# Shaping a nanobody against a carboxymuconolactone decarboxylase family protein

A lone histidine, able to donate or accept a hydrogen bond, stood among the hydrophobic and charged residues of a mostly helical site. That site belonged to our target, a carboxymuconolactone decarboxylase family protein from the Terrabacteria group.

Target: MDNQGVIIMALIQLSENGTTPFQKLLGYNKDIMLSWSNLSESLETDNQLSSDLKEEIRSMLAQNHGCAYCKAKGKPSGKFTDEKSMICLGFVDVYMKLGTEIPDYILQTLNDHLTEAEMSELIAFITFTTCQQYFGAIMKLEV

Starting nanobody: DVQLVESGGGLVQPGGSLRLSCAASESISSSIFMAWYRQGPGEQRELVAVILAGGRINYADSVKGRFTISRDNAKNMVYLLMSNLRPEDTAVYYCNRNGLGPWGQGTQVTVSS

Backbone model:
């Protein structure tokens, strides 16, 4: 799809390294692309938090961060009704509104519902996803 | 230690409507979520409706299309509009912030002919 002189899909031409358009933007430095992709995969798979919940979080963040490519991957489903999931999703909303200036009582509420391992994974996933979506947004990556 | 006071319950006929209110003693604008739960006699408290800080709403399957949760952050109020009420909706209804205690006394809803 990356084609000279016909379609502008991103701010810069896609490299020849990587399999997705996002990876190809990173692929001018193969070590960065591989490290980034490995971290993304580690964070996206089932672990302390289910992959389904993390996909919900990713799609919520994408609606807000201005990355058209990220947004095109899907919208939030709204199907989660269990209390732990609702606490995680509500925290994402607070994060999107307040950034890192989150009151201590909100962080304590999160910690009251999550183990330390779950909390570590949640916050790592949220902040890395923000990083990815900002990259895609700044690079003007489109479908 | 936010205090939550539920009101608006009562006796209603099947098919009727009620609007429950929840007054909070402190700001609810930065809560992770606000929610309505209900508890029938001898039953465990169950989640009925939730509104997240960002405004996203979820409902229990048993009430979808009949109940509407809303909130007014300026007034520190949460509402549950209940329509097309059924006898199985009979319960004490509780409002809560983030699913944490303490729980208030709740408001009784009774659906009976």
């Amino acid at each position: 799809m990356d084609n000279q002189g016909v379609i502008i899909m991103a701010l810069i031409q896609l490299s020849e390294n990587g399999t997705t358009p996002f990876q190809k933007l990173l692929g001018y430095n193969k070590d960065i692309m591989l490290s980034w992709s490995n971290l993304s995969e580690s964070l996206e798979t089932d672990n302390q938090l289910s992959s389904d919940l993390k996909e919900e979080i990713r799609s919520m963040l994408a609606q807000n961060h201005g990355c058209a490519y990220c947004k095109a991957k899907g919208k939030p489903s709204g199907k989660f009704t269990d209390e732990k999931s609702m606490i995680c999703l509500g925290f994402v909303d607070v994060y999107m509104k307040l950034g890192t200036e989150i009151p201590d009582y909100i962080l304590q509420t999160l910690n009251d519902h999550l183990t330390e391992a779950e909390m570590s994974e949640l916050i790592a996933f949220i902040t890395f996803t923000t990083c990815q979506q900002y990259f895609g947004a700044i690079m003007k990556l489109e479908v | 230690d936010v205090q939550l006071v539920e009101s608006g319950g009562g006796l209603v006929q099947p098919g009727g409507s009620l609007r429950l209110s929840c007054a909070a003693s402190e700001s609810i604008s930065s809560s992770i979520f606000m929610a309505w739960y209900r508890q029938g006699p001898g039953e465990q408290r169950e989640l009925v409706a939730v509104i997240l800080a960002g405004g996203r709403i979820n409902y229990a399957d048993s009430v979808k299309g009949r109940f509407t949760i809303s909130r007014d952050n300026a007034k520190n109020m949460v509402y549950l509009l209940m329509s097309n009420l059924r006898p199985e909706d009979t319960a004490v209804y509780y409002c809560n912030r983030n699913g944490l205690g303490p729980w208030g006394q709740g408001t009784q809803v009774t659906v009976s002919s």

Every structure and every shift in binding described here came from computation, and none was checked by experiment. Residues are numbered sequentially along each chain, not by an antibody scheme. Each step mutated the working design, the best nanobody so far, and was judged against it.

## Step 1: L100D

L100D, in CDR3, was evaluated for binding, and the prediction was strongly favorable. The starting nanobody could not be placed reliably on the target, whereas the variant docked with D100 hydrogen-bonded to target H113. A carboxylate offers histidine a partner that leucine cannot, which probably helped anchor the loop. The mutation was kept.

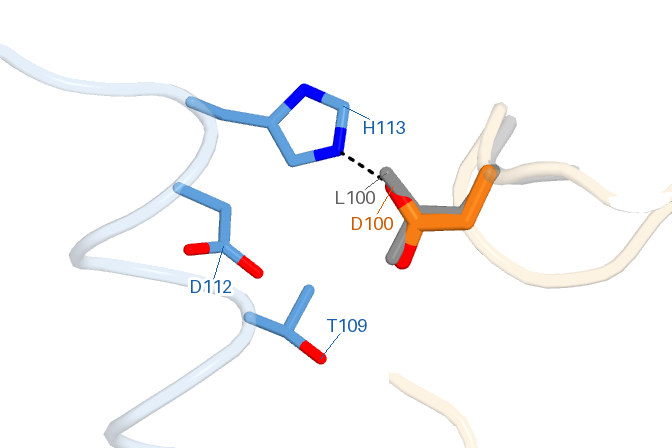
L100D beside target T109, D112 and H113, with the old side chain gray, the new one orange and target residues blue. In every panel, a dashed line is a polar contact in that particular model; some don't hold up in repeat predictions, and the text doesn't count them.

## Step 2: L52F

With L52F, in CDR2, predicted engagement intensified greatly. Leucine had rested on target M86, L89 and G90, and phenylalanine reached target D93 as well. The backbones of binder G55 and R56 gained hydrogen bonds to D93, while binder Y37 and N58 lost theirs to target E83 and the F80 backbone, respectively. Glycine leaves a hollow on a helix, and the broad ring plausibly covered the one at G90 better. F52 joined the working design.

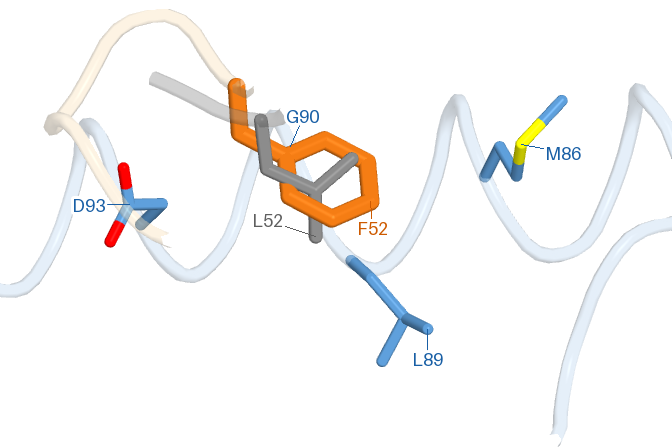
L52F with target M86, L89, G90 and D93.

## Step 3: F33V

The CDR1 variant F33V performed far worse than the working design in the model. Valine still met target M86 and I87, as phenylalanine had, but binder N58 left target G78. The smaller side chain probably buried less of this hydrophobic patch, and F33 stayed.

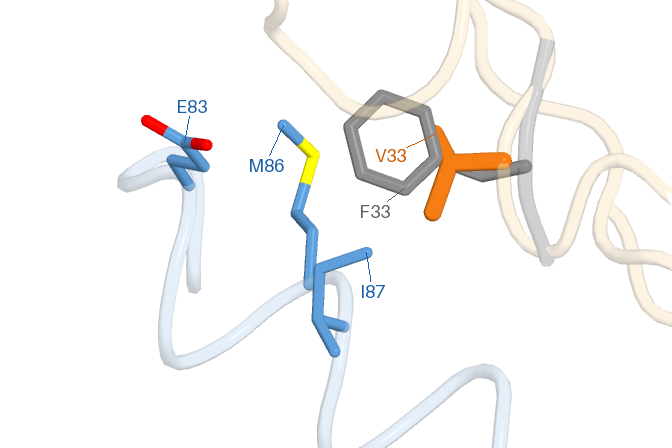
F33V with target E83, M86 and I87.

## Step 4: G99D

The computed effect of G99D, in CDR3, was strongly unfavorable. Glycine had only grazed target E83, while aspartate pressed a second negative charge against it. Binder N98 also lost its backbone hydrogen bond to target H113. Crowding, perhaps aggravated by repulsion, may have displaced the loop. The mutation was dropped.

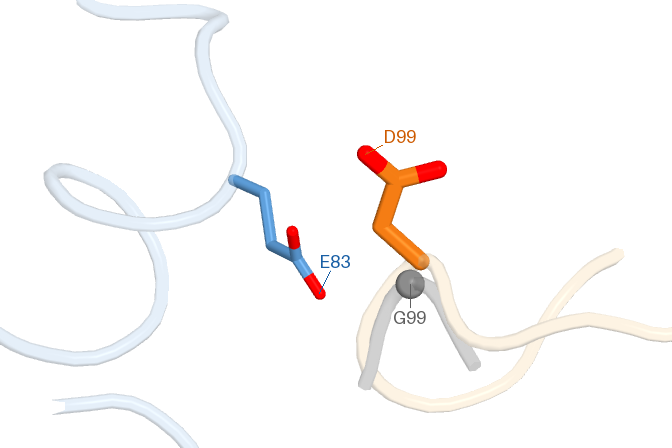
G99D with target E83.

## Step 5: N98L

N98L, in CDR3, appeared to impair modelled binding severely. Asparagine had bonded to target H113 through its backbone, whereas leucine settled against target E83 and I87. Binder D100 lost its bond to H113 too, and binder F33 lost contact with I87. The new packing seemingly pulled the loop out of position, so N98 remained.

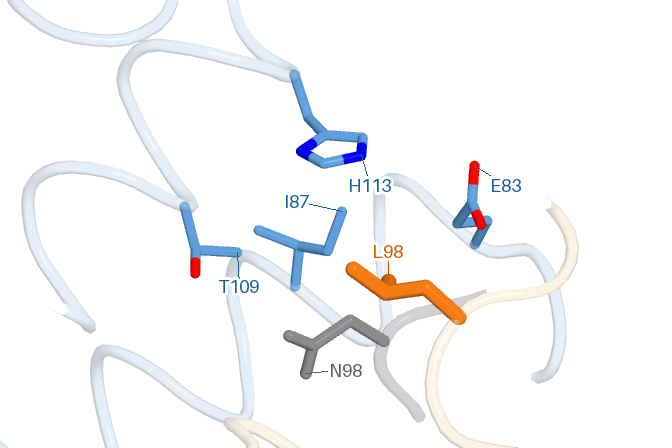
N98L with target E83, I87, T109 and H113.

## Step 6: G99N

When G99N was evaluated, the prediction was heavily unfavorable. Glycine's faint contact with target E83 became packing and a hydrogen bond, and binder N58 regained its bond to the target F80 backbone. However, target D93 lost both its contact with binder F52 and its bond to binder G55. Since asparagine is neutral, charge alone could not explain this position's sensitivity. Glycine was retained.

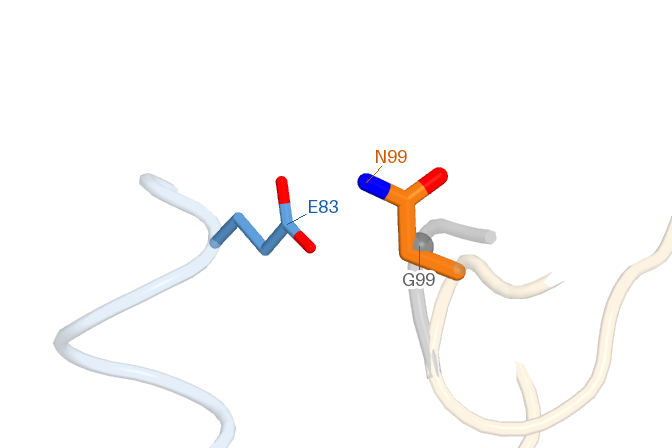
G99N with target E83.

## Step 7: G54D

Predicted engagement waned sharply with G54D, in CDR2. The glycine backbone had hydrogen-bonded to target D93, and aspartate instead set a like charge against that residue. Binder G55 lost its bond to D93, and binder F52 came away from target L89 and D93. Repulsion and added bulk likely disturbed the whole turn, and the variant was discarded.

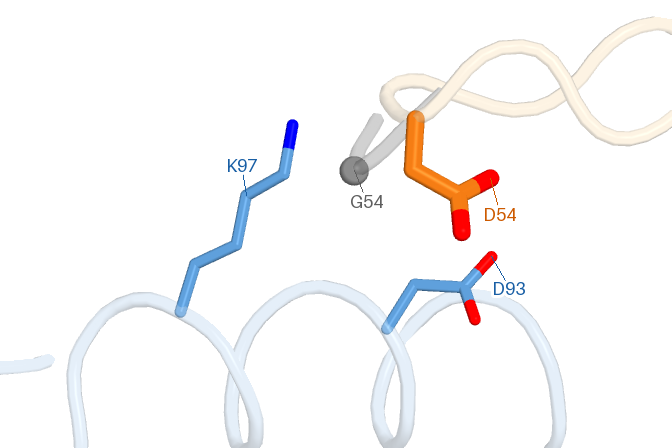
G54D with target D93 and K97.

## Step 8: I32P

I32P, in CDR1, was predicted to perform far below the working design. Isoleucine had spanned target I87, G90, I106 and T109, but proline reached only the last two. Its compact, rigid ring apparently could not bridge the two helical stretches. I32 stayed.

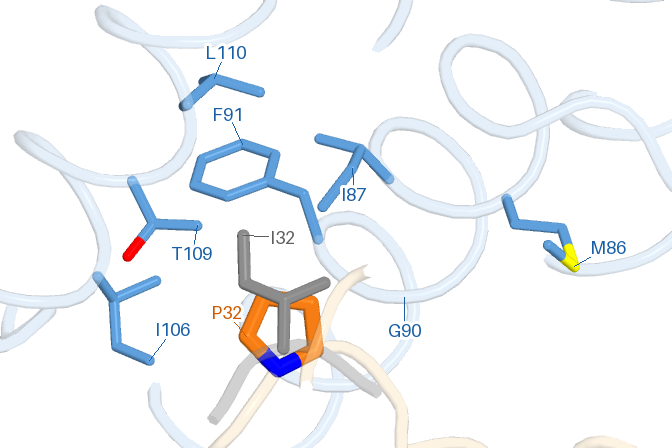
I32P with target residues including I87, G90, I106 and T109.

## Step 9: N98T

N98T had a large unfavorable effect on computed binding. Threonine merely brushed target E83, and the bonds to target H113 from binder positions 98 and 100 both vanished. Binder N58 left target G78, and a new backbone bond from binder S29 to target Y105 did not compensate. As with leucine, the result suggested that asparagine supported the loop shape facing H113. The mutation was set aside.

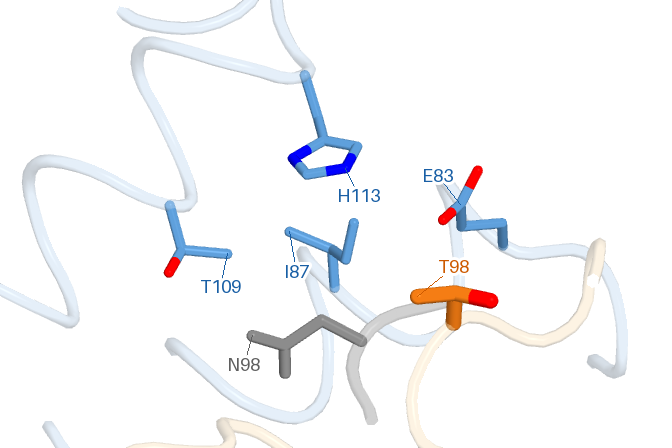
N98T with target E83, I87, T109 and H113.

## Step 10: G99E

G99E appeared to weaken predicted binding greatly. Glutamate leaned on target E83, which glycine had scarcely reached, and binder D100 lost its bond to target H113. Three different side chains had now fared badly here, suggesting a need for glycine's small size or backbone freedom. The working design kept G99.

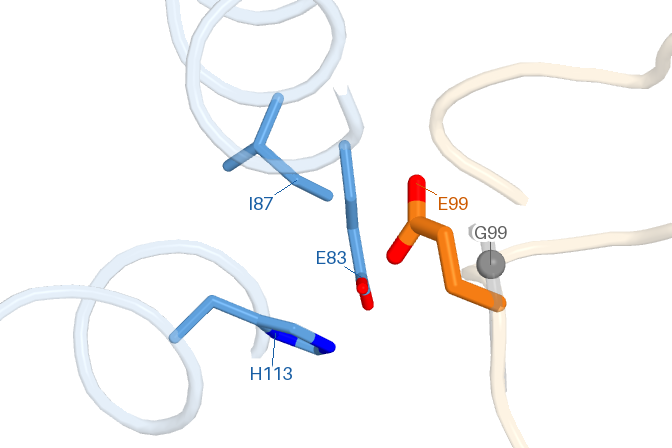
G99E with target E83, I87 and H113.

## Step 11: Y59E

Y59E, in CDR2, was assessed, and the prediction was neutral. Tyrosine and glutamate each just skimmed target G78, so the position was probably too peripheral for its chemistry to matter much. The mutation was not adopted.

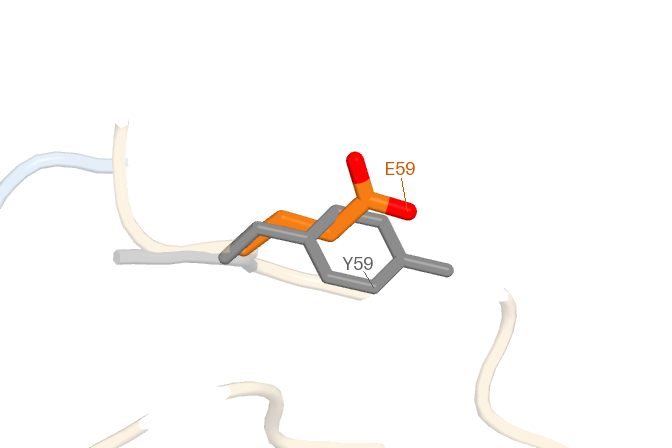
Y59E, with no target residue near enough to be drawn.

## Step 12: F52H

Modelled engagement fell steeply with F52H. Phenylalanine had covered target M86, L89, G90 and D93, but the histidine variant had no dependable docked arrangement, leaving no contacts to compare. Together with the leucine result, this suggested that the position needed both breadth and hydrophobicity. F52 was retained.

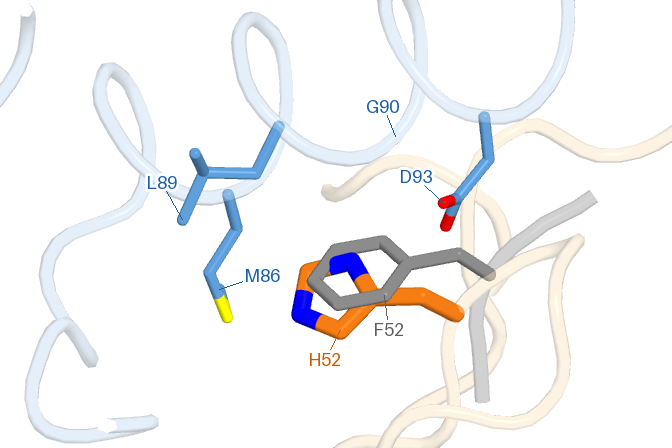
F52H with target M86, L89, G90 and D93.

## Step 13: A53G

The CDR2 variant A53G performed better than the working design in the model. Alanine and glycine both made only glancing contact with target D93 and V94, so local contacts did not explain the gain. Elsewhere, binder I32 reached target L110, and binder R97 formed a hydrogen bond to target Y105. A more flexible turn may have let the nanobody settle closer. G53 was carried forward.

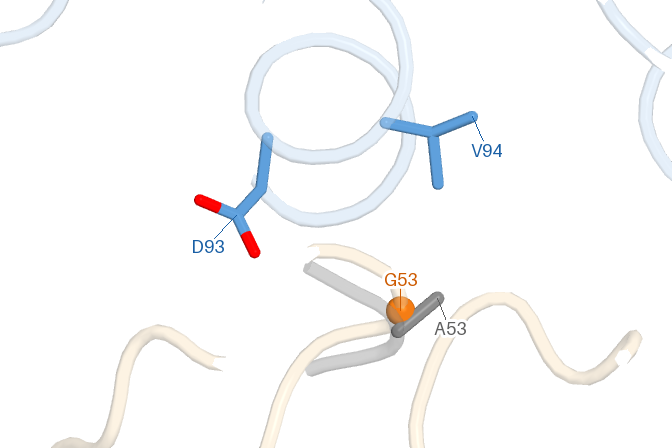
A53G with target D93 and V94.

## Step 14: R97Q

The predicted effect of R97Q, in CDR3, was essentially nil. Arginine's hydrogen bond to target Y105 disappeared, and glutamine found no lasting partner on the target. That bond apparently contributed little, and the working design was left as it was.

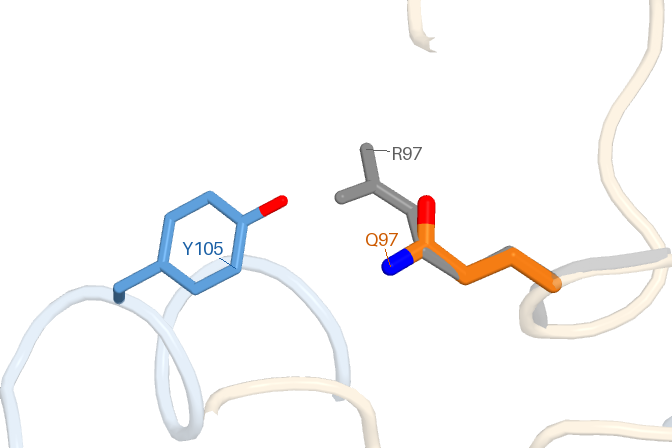
R97Q with target Y105.

## Step 15: S30A

S30A, in CDR1, appeared to leave computed binding about the same. Alanine lay against target Y105 as serine had, although binder R97 lost its bond to that tyrosine. The serine hydroxyl seemed dispensable, but with nothing gained, S30 stayed.

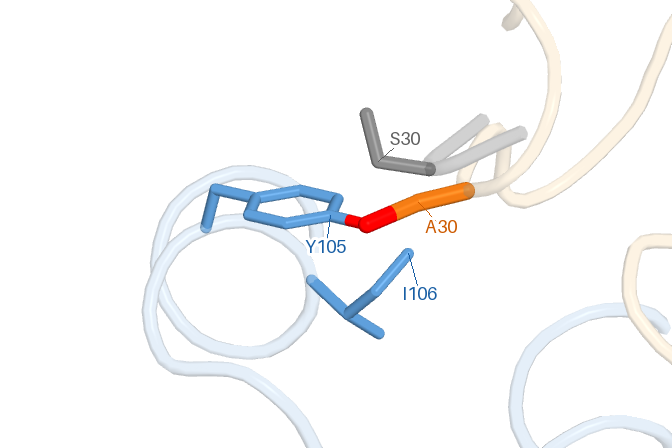
S30A with target Y105 and I106.

## Step 16: R97K

R97K was evaluated, and the predicted effect was neutral. Lysine preserved the positive charge but lost the bond to target Y105 and held no other stable target contact. This again implied that the bond mattered little. The mutation was not kept.

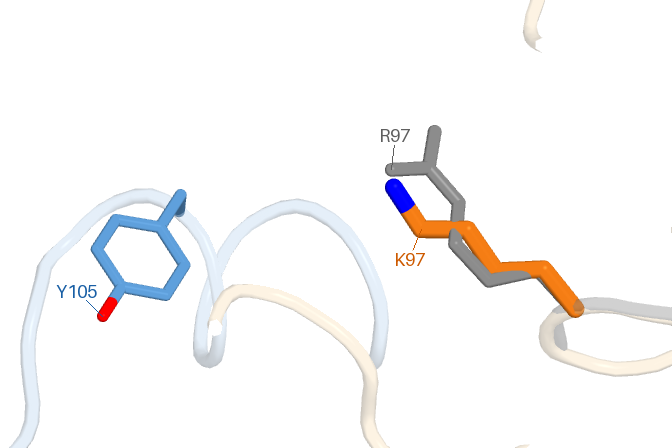
R97K with target Y105.

## Step 17: G54D

With G54D, now made beside binder G53, predicted engagement dropped sharply. This time position 54 kept its backbone bond to target D93, but the two carboxylates still crowded together. D93 lost its contact with binder F52 and its bond to binder G55, and binder I32 withdrew from target L110. A neighboring glycine evidently could not offset the added charge and bulk, and the variant was rejected.

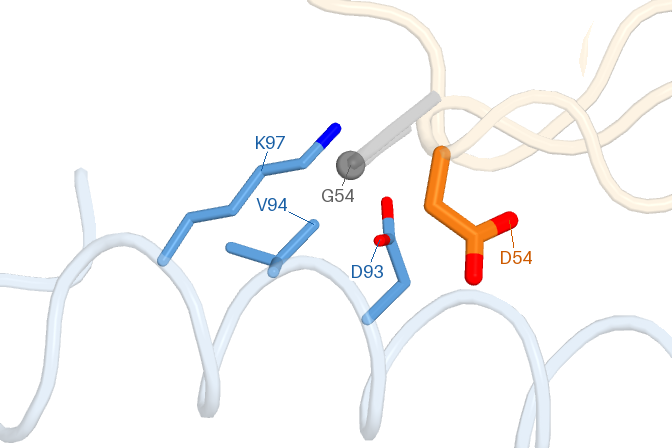
G54D with target D93, V94 and K97.

## The final design

The best design overall was L52F/A53G/L100D, predicted to bind far better than the start and with a confidently modelled interface.

Final nanobody: DVQLVESGGGLVQPGGSLRLSCAASESISSSIFMAWYRQGPGEQRELVAVIFGGGRINYADSVKGRFTISRDNAKNMVYLLMSNLRPEDTAVYYCNRNGDGPWGQGTQVTVSS

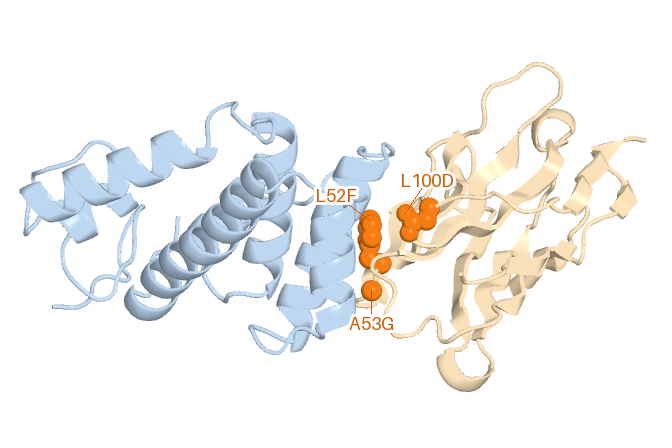
The final complex, with the target pale blue, the binder pale orange and the side chains that differ from the start as orange spheres.

## What this target wants from a binder

The predictions favored substantial hydrophobic side chains across the target's helices. Binder F52 covered target M86, L89 and G90, binder F33 lay on M86 and I87, and binder I32 bridged from I87 and G90 to I106, T109 and L110.

They also favored two polar anchors. Target D93 bonded to the backbones of binder G54, G55 and R56, in a turn that did best with glycine at 53 and 54. Target H113 bonded to binder D100 and the N98 backbone, with glycine preferred between them. Binder positions 30, 59 and 97 tolerated the mutations tried.

The predictions argued against smaller or more polar residues in the hydrophobic center, replacement of binder N98, an acid facing target D93, and even a neutral side chain at binder position 99, beside target E83.